# Fitting a minibinder to a MerR family regulator

The target, a MerR family transcriptional regulator from Chitinophaga, presented a mostly helical site of leucine, isoleucine and methionine mixed with charged and polar residues. The chemical problem was to cover the oily surface while leaving nearby polar groups access to water or a partner. All structures and binding effects here were computed, not measured.

Target sequence: MQTELIAISQYCSVHNIDSSFISALADEGLIAVTVVEGGSYIESEQLSDLEIYTRWHAEMGINTEGIDIIKYLLDKIKMMQRDMEQLEHKLQLYSGL

Starting binder: QSRAERFAEEEGDGNPLIQEVLAQVAEYFAAQAGVESDEEFDAFGKEPNFRKFVEWLKDYMKQ

Predicted structure:
Amino acid sequence: MQTELIAISQYCSVHNIDSSFISALADEGLIAVTVVEGGSYIESEQLSDLEIYTRWHAEMGINTEGIDIIKYLLDKIKMMQRDMEQLEHKLQLYSGL
Amino acid sequence: QSRAERFAEEEGDGNPLIQEVLAQVAEYFAAQAGVESDEEFDAFGKEPNFRKFVEWLKDYMKQ
Repeated sequence: MQTELIAISQYCSVHNIDSSFISALADEGLIAVTVVEGGSYIESEQLSDLEIYTRWHAEMGINTEGIDIIKYLLDKIKMMQRDMEQLEHKLQLYSGL
Repeated sequence: QSRAERFAEEEGDGNPLIQEVLAQVAEYFAAQAGVESDEEFDAFGKEPNFRKFVEWLKDYMKQ
């Protein structure tokens, strides 16, 4: 698998945001920064999450602490959805007996 | 039932997962804004940036 790196400086320029926002996300553990030859990068697999965080921050005024909380809640809800789907599937199997 | 829970019931389109997220997010952000009464919460619930998040969440949960 080929890992693509995206320069943080270029990302911030394209989205018109301060690089301090990216640093704050990294401090919260919401993204992982890769340092190569004095430059700072993210792996392209993280881009979709980073774009959501950027939108919450830039368009909705949500700070990084709030982003961390929303991410936690959404992850929790997705797990609950998965558990409900598994339970529903098990109940259908028993009803078919 | 808290005012945030009532807000989430009003906004959640009958979806219990949306209501759960809305209730917790609304309570957290209202507290950060210093909201202490139902009247202040009603004003907070109309704040444009918060409304953008509510609409984003509803669209996200439909996917």

The binder met the site with helix 2 (L17, V21, Q24, Y28, F29) and helix 4 (N49, K52, F53, W56, Y60). Each candidate carried swaps in the binder and was compared with the running best from which it was built.

## Candidate 1: V21L

Predicted affinity following V21L, with the starting design as reference, increased. In helix 2, valine had touched target L74 and I77, whereas leucine met L73 and I77. Binder L17 also reached target M84, while binder F29 left target G66. The longer nonpolar side chain may have filled the space better, and V21L was carried forward.

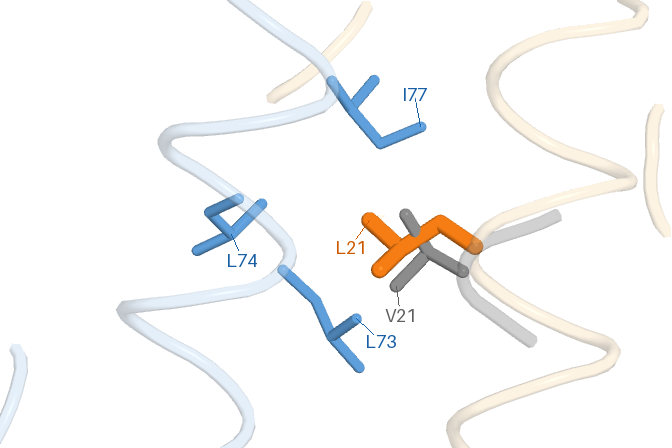
V21L is shown with the old side chain in gray, the new in orange, and target L73, L74 and I77 in blue. In every panel, a dashed line is a polar contact in that particular model; the text follows the consensus of the predictions, so the two can differ.

## Candidate 2: Y28W and K52S

It seemed from the prediction that Y28W with K52S left affinity lower. Tryptophan kept tyrosine's contacts with target G66 and I69 and added E65. Serine lost lysine's hydrogen bond to the target E59 backbone and only grazed M60. That loss may have outweighed the added contact, though neither swap was tested alone.

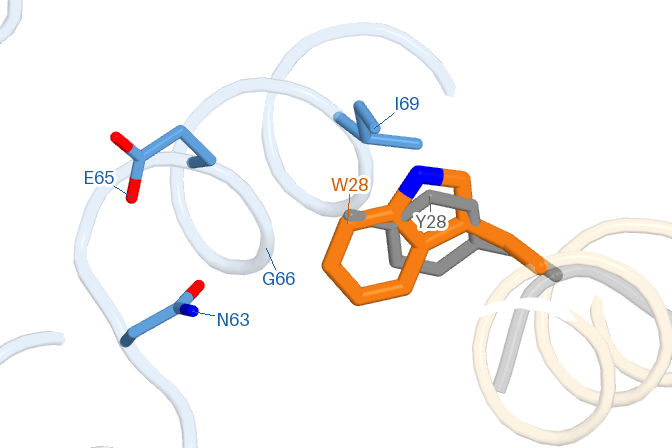
Y28W is shown beside target N63, E65, G66 and I69.

## Candidate 3: Y28K and Y60F

Summed up briefly, Y28K with Y60F was predicted to be far worse. Lysine retained target I69 but not G66, which binder F29 picked up. Phenylalanine retained target L74 but not K78. A charge beside nonpolar surface, the missing hydroxyl at binder position 60, or both could have been responsible.

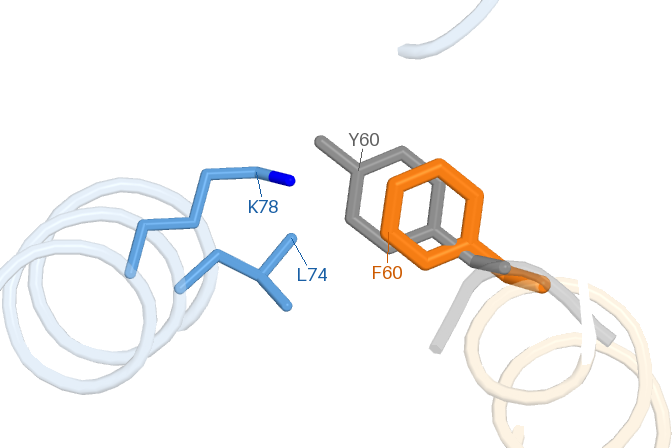
Y60F is shown beside target L74 and K78.

## Candidate 4: L17P and Q24E

The modelled affinity of the L17P and Q24E variant, set against the running best, came out behind. Leucine had covered target I77, M80, Q81 and M84, but proline reached only Q81. Glutamate preserved glutamine's contact with target L73 and formed a salt bridge with K76. That pairing apparently could not offset the lost packing or proline's tendency to disturb helices.

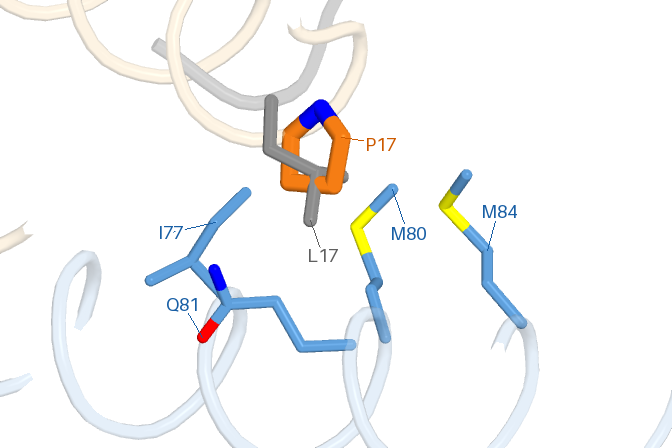
L17P is shown with target I77, M80, Q81 and M84.

## Candidate 5: Y60L

A note on Y60L: predicted binding went down sharply. The helix 4 tyrosine had rested against target L74 and K78, and without it the binder could not be placed reliably. This lone swap suggested that hydrophobicity was not enough here, and that the ring, its hydroxyl or both mattered.

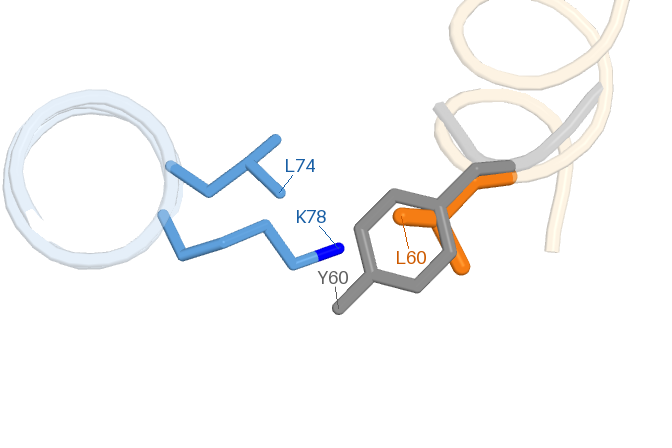
Y60L is laid onto the earlier design's pose, beside target L74 and K78.

## Candidate 6: Y28N and N49I

Computed affinity following Y28N and N49I, relative to the running best, decreased greatly. Binder Y28 had covered target G66 and I69, and binder N49 had touched target M60. No dependable bound arrangement emerged, so new contacts could not explain the result, although losing a broad ring was a plausible cost.

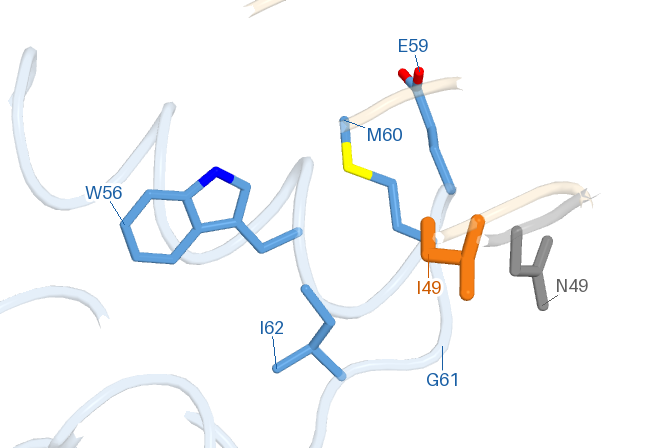
N49I is overlaid on the earlier pose, near target W56, E59, M60, G61 and I62.

## Candidate 7: Y28L and K52F

Y28L with K52F appeared to leave predicted affinity lower. Leucine only brushed target G66 and I69, where tyrosine had packed, along with I70. Phenylalanine met target R55, giving up lysine's M60 contact and its hydrogen bond to the E59 backbone. Other contacts around target M60 were reshuffled, suggesting a shifted fit that did not repay these losses.

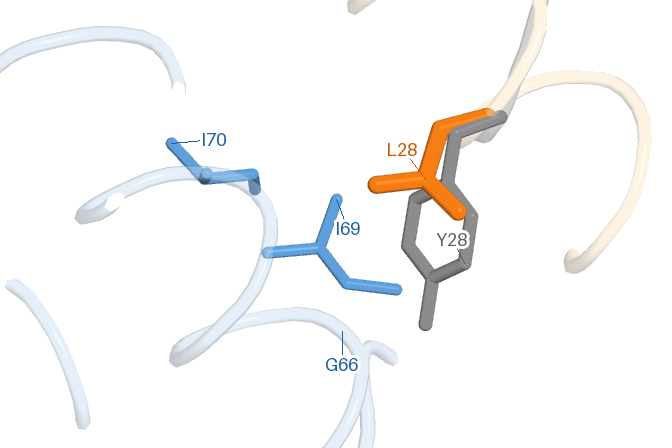
Y28L is shown with target G66, I69 and I70, the old binder laid onto the new pose.

## Candidate 8: L17R and N49H

In short, the prediction for L17R with N49H was much worse. Leucine had lain along target I77, M80, Q81 and M84, and asparagine against target M60. The variant's position was uncertain, but arginine's charge may have been poorly suited to leucine's largely oily patch.

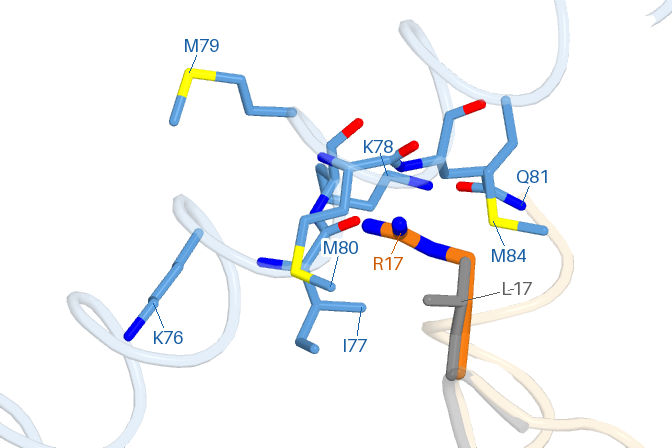
L17R is overlaid on the earlier pose, with target residues including I77, M80, Q81 and M84.

## Candidate 9: L17E and F29Y

The expected affinity of the L17E and F29Y variant came out far behind the running best. Glutamate held target I77 and Q81 but lost M80 and M84. Where phenylalanine had packed against target I62 and I70, tyrosine merely skimmed I62, N63 and G66. Both swaps brought polar groups to nonpolar contacts, a likely source of the decline.

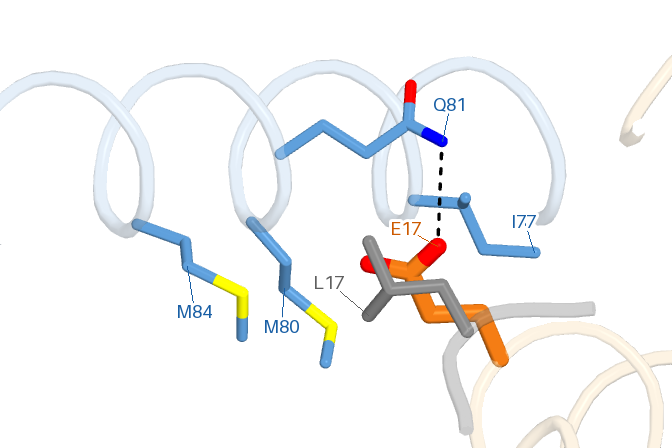
L17E is shown with target I77, M80, Q81 and M84.

## Candidate 10: N49F and W56I

As for N49F with W56I, modelled binding went down steeply. Binder N49 had touched target M60, while binder W56 had spanned the target's I52, W56, M60 and L74. No trustworthy complex was obtained. Isoleucine probably could not match tryptophan's reach, though added bulk at binder position 49 may also have interfered.

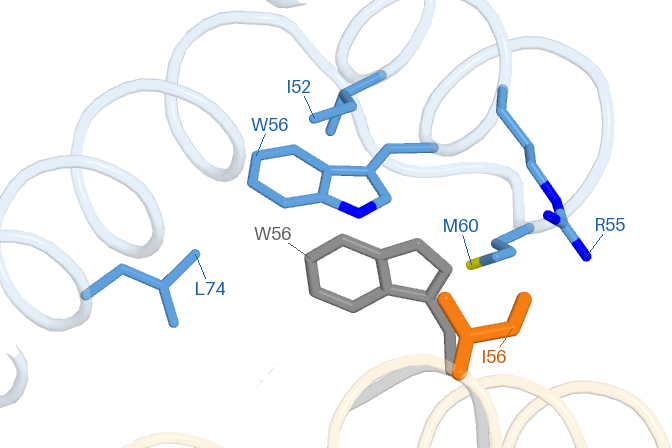
W56I is laid onto the earlier pose, among target I52, R55, W56, M60 and L74.

## Candidate 11: I18L and Y28F

Predicted affinity following I18L and Y28F, with the running best as reference, increased greatly. Binder position 18 had no lasting target contact before or after. Phenylalanine kept target G66 and I69 and added E65, and binder F29 regained target G66. Removing the hydroxyl may have let the ring settle, while leucine may have stabilized helix 2. Their effects could not be separated, and both were carried forward.

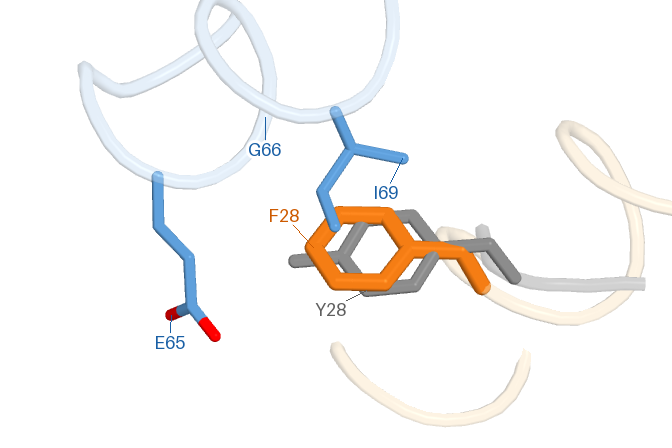
Y28F is shown beside target E65, G66 and I69.

## Candidate 12: L17W and W56Q

It seemed that L17W with W56Q left computed affinity far lower. Leucine had contacted target I77, M80, Q81 and M84, and the original tryptophan target I52, W56, M60 and L74. The variant found no convincing placement. Exchanging that broad ring for a polar amide was a likely cost, but crowding at binder position 17 remained possible.

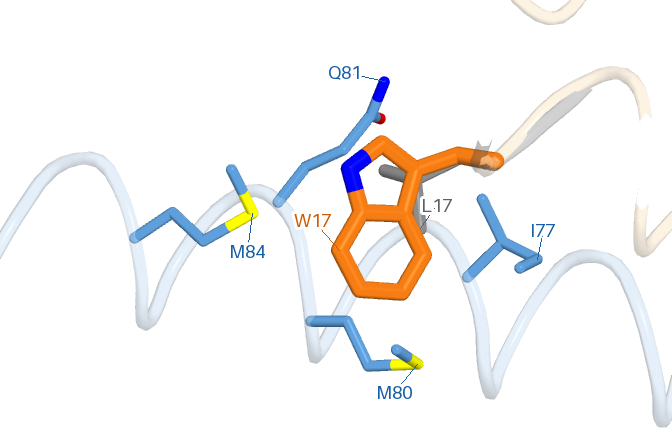
L17W is overlaid on the earlier pose, beside target I77, M80, Q81 and M84.

## Candidate 13: L17M and F28A

In a word, the prediction for L17M with F28A was worse. Methionine preserved all of leucine's partners, whereas alanine kept target I69 but lost E65 and G66. Binder L21 also lost target L74, and binder W56 lost target I52. The contacts pointed toward the missing ring, without isolating it.

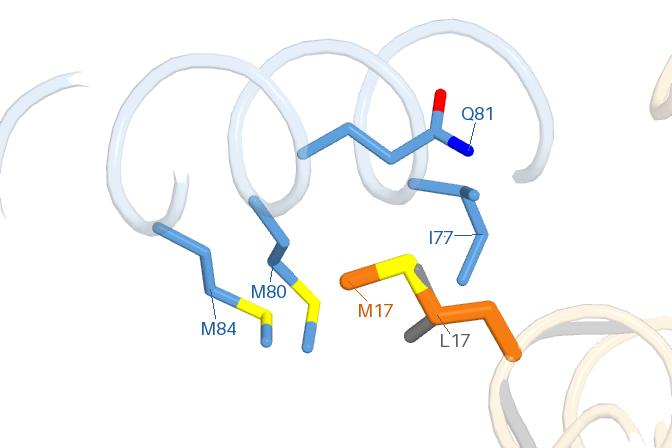
L17M is shown with target I77, M80, Q81 and M84.

## Candidate 14: L21Y and F53Y

The computed affinity of the L21Y and F53Y variant, set against the running best, came out far behind. Binder Y21 kept target L73, L74 and I77 and added a hydrogen bond to the I70 backbone. Binder Y53 kept target W56, M60, I62 and I70. These contacts did not explain the drop, though crowding or a buried hydroxyl might have.

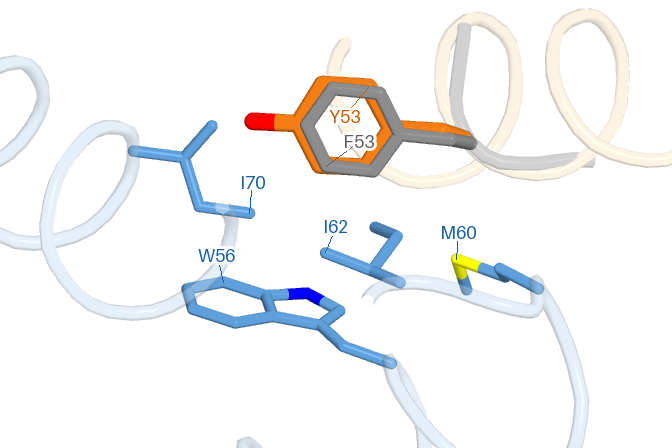
F53Y is shown among target W56, M60, I62 and I70.

## Candidate 15: F53I and Y60Q

A note on F53I with Y60Q: expected binding fell heavily. Phenylalanine had engaged target W56, M60, I62 and I70, and tyrosine target L74 and K78. The new contacts could not be assigned with confidence. The earlier Y60L result made the loss of tyrosine a suspect, although beta-branched isoleucine might also have fitted helix 4 poorly.

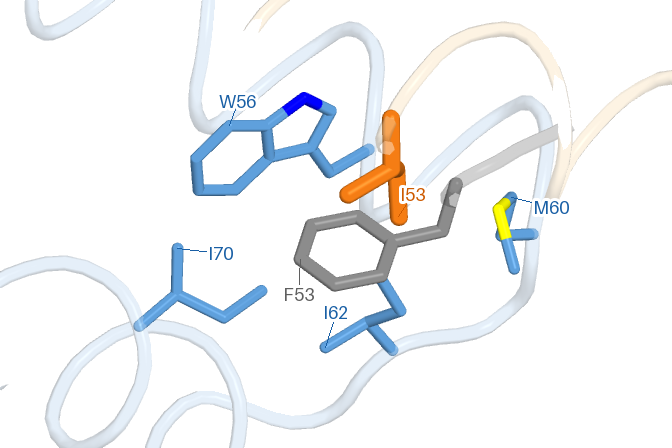
F53I is shown among target W56, M60, I62 and I70.

## Candidate 16: F29Q

Modelled affinity following F29Q, relative to the running best, decreased. Phenylalanine had pressed against target I62, G66 and I70, but glutamine made only glancing contact with G61, I62 and G66. Binder V25 reached target I70, while binder K52 lost its hydrogen bond to the target E59 backbone. A flexible amide seemed a poor substitute for a ring between isoleucines.

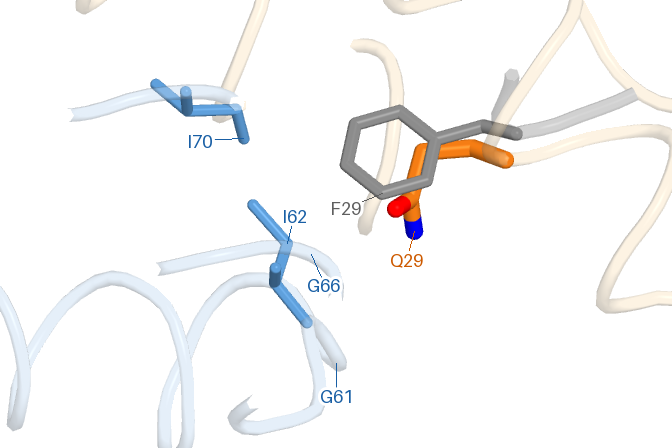
F29Q is shown beside target G61, I62, G66 and I70.

## Candidate 17: F29Y and N49M

F29Y with N49M appeared to leave predicted affinity much lower. Phenylalanine had met target I62, G66 and I70, and asparagine target M60, but the variant yielded no reliable complex. Both candidates containing F29Y had now fared badly, hinting that a hydroxyl was unwelcome there, although each carried another swap.

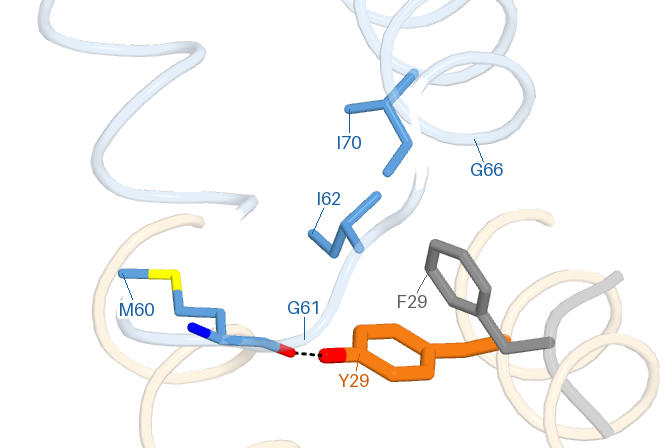
F29Y is shown with target M60, G61, I62, G66 and I70.

## Candidate 18: L17Y and F53L

Summed up in a word, the prediction for L17Y with F53L was better. Tyrosine kept target I77, M80, Q81 and M84, while the new leucine kept target M60, I62 and I70 but released W56. Binder K52 gained target M60, and binder L57 gained target L74. The ring may have suited the methionines, and the smaller leucine may have let helix 4 settle closer. The swaps, untested separately, were carried forward together.

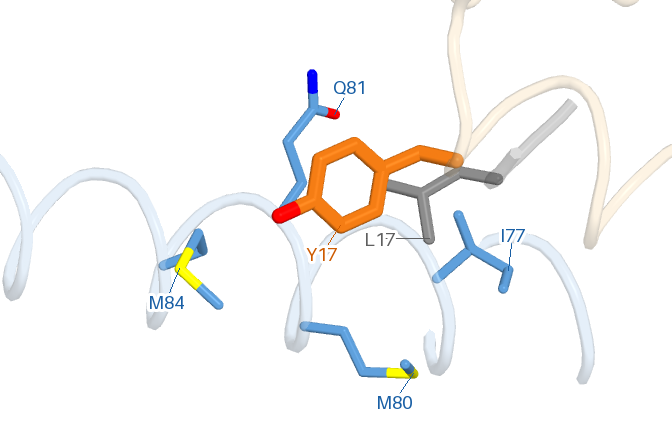
L17Y is shown with target I77, M80, Q81 and M84.

## Candidate 19: L21D

The predicted affinity of the L21D variant came out far behind the running best. Leucine had nestled against target L73, L74 and I77, and with aspartate no credible binding geometry emerged. A short, charged side chain would probably have paid heavily to shed water against this hydrocarbon surface.

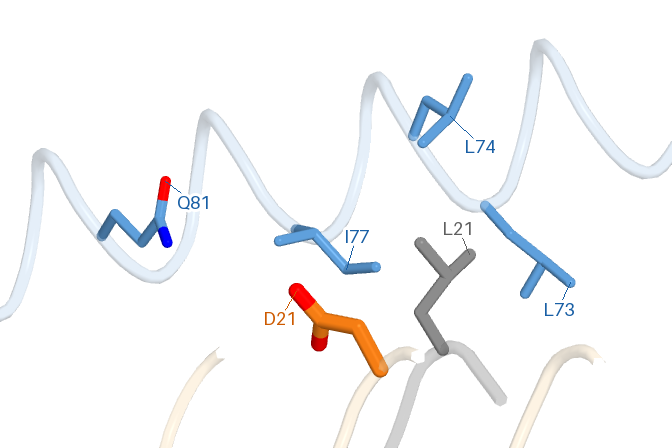
L21D is laid onto the earlier pose, beside target L73, L74, I77 and Q81.

## The resulting design

Candidate 18 was the overall best. It carried L17Y, I18L, V21L, Y28F and F53L, had a confidently modelled interface, and was predicted to bind far better than the start.

Final binder: QSRAERFAEEEGDGNPYLQELLAQVAEFFAAQAGVESDEEFDAFGKEPNFRKLVEWLKDYMKQ

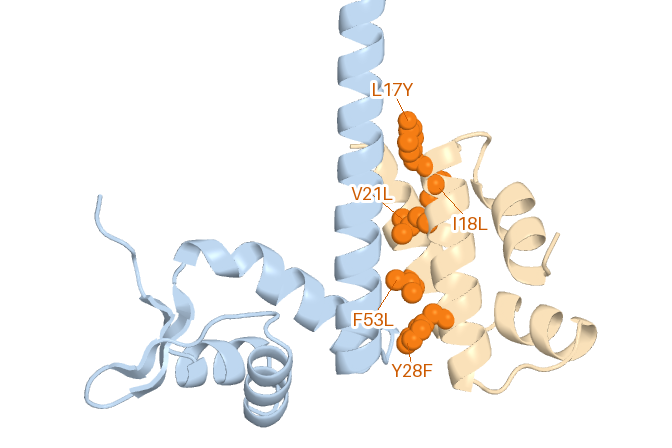
The whole final complex is shown with the target in pale blue, the binder in pale orange, and side chains that differ from the start as orange spheres.

## What this target wanted from a binder

On binder helix 2, the predictions favored a largely nonpolar stripe. Y17 covered target I77, M80, Q81 and M84, and L21 fitted against target L73, L74 and I77. Phenylalanines at binder positions 28 and 29 covered the surface around target I62, G66, I69 and I70.

On helix 4, they favored keeping binder W56 across target I52, W56, M60 and L74, and binder Y60 against target L74 and K78. Binder position 53 accommodated leucine or phenylalanine. The binder's polar N49 and K52 supplied hydrogen bonds to the target backbone at M60 and E59, respectively.

Single swaps gave the clearest guidance on what to avoid in the binder: aspartate at 21, glutamine at 29 and leucine at 60. Less directly, paired swaps argued against charge or proline at 17, tyrosine at 21, 29 or 53, and losing the ring at 28 or 56. Overall, the predictions favored well-fitted nonpolar side chains on the oily surface, with polar groups reserved for places that offered water or a partner.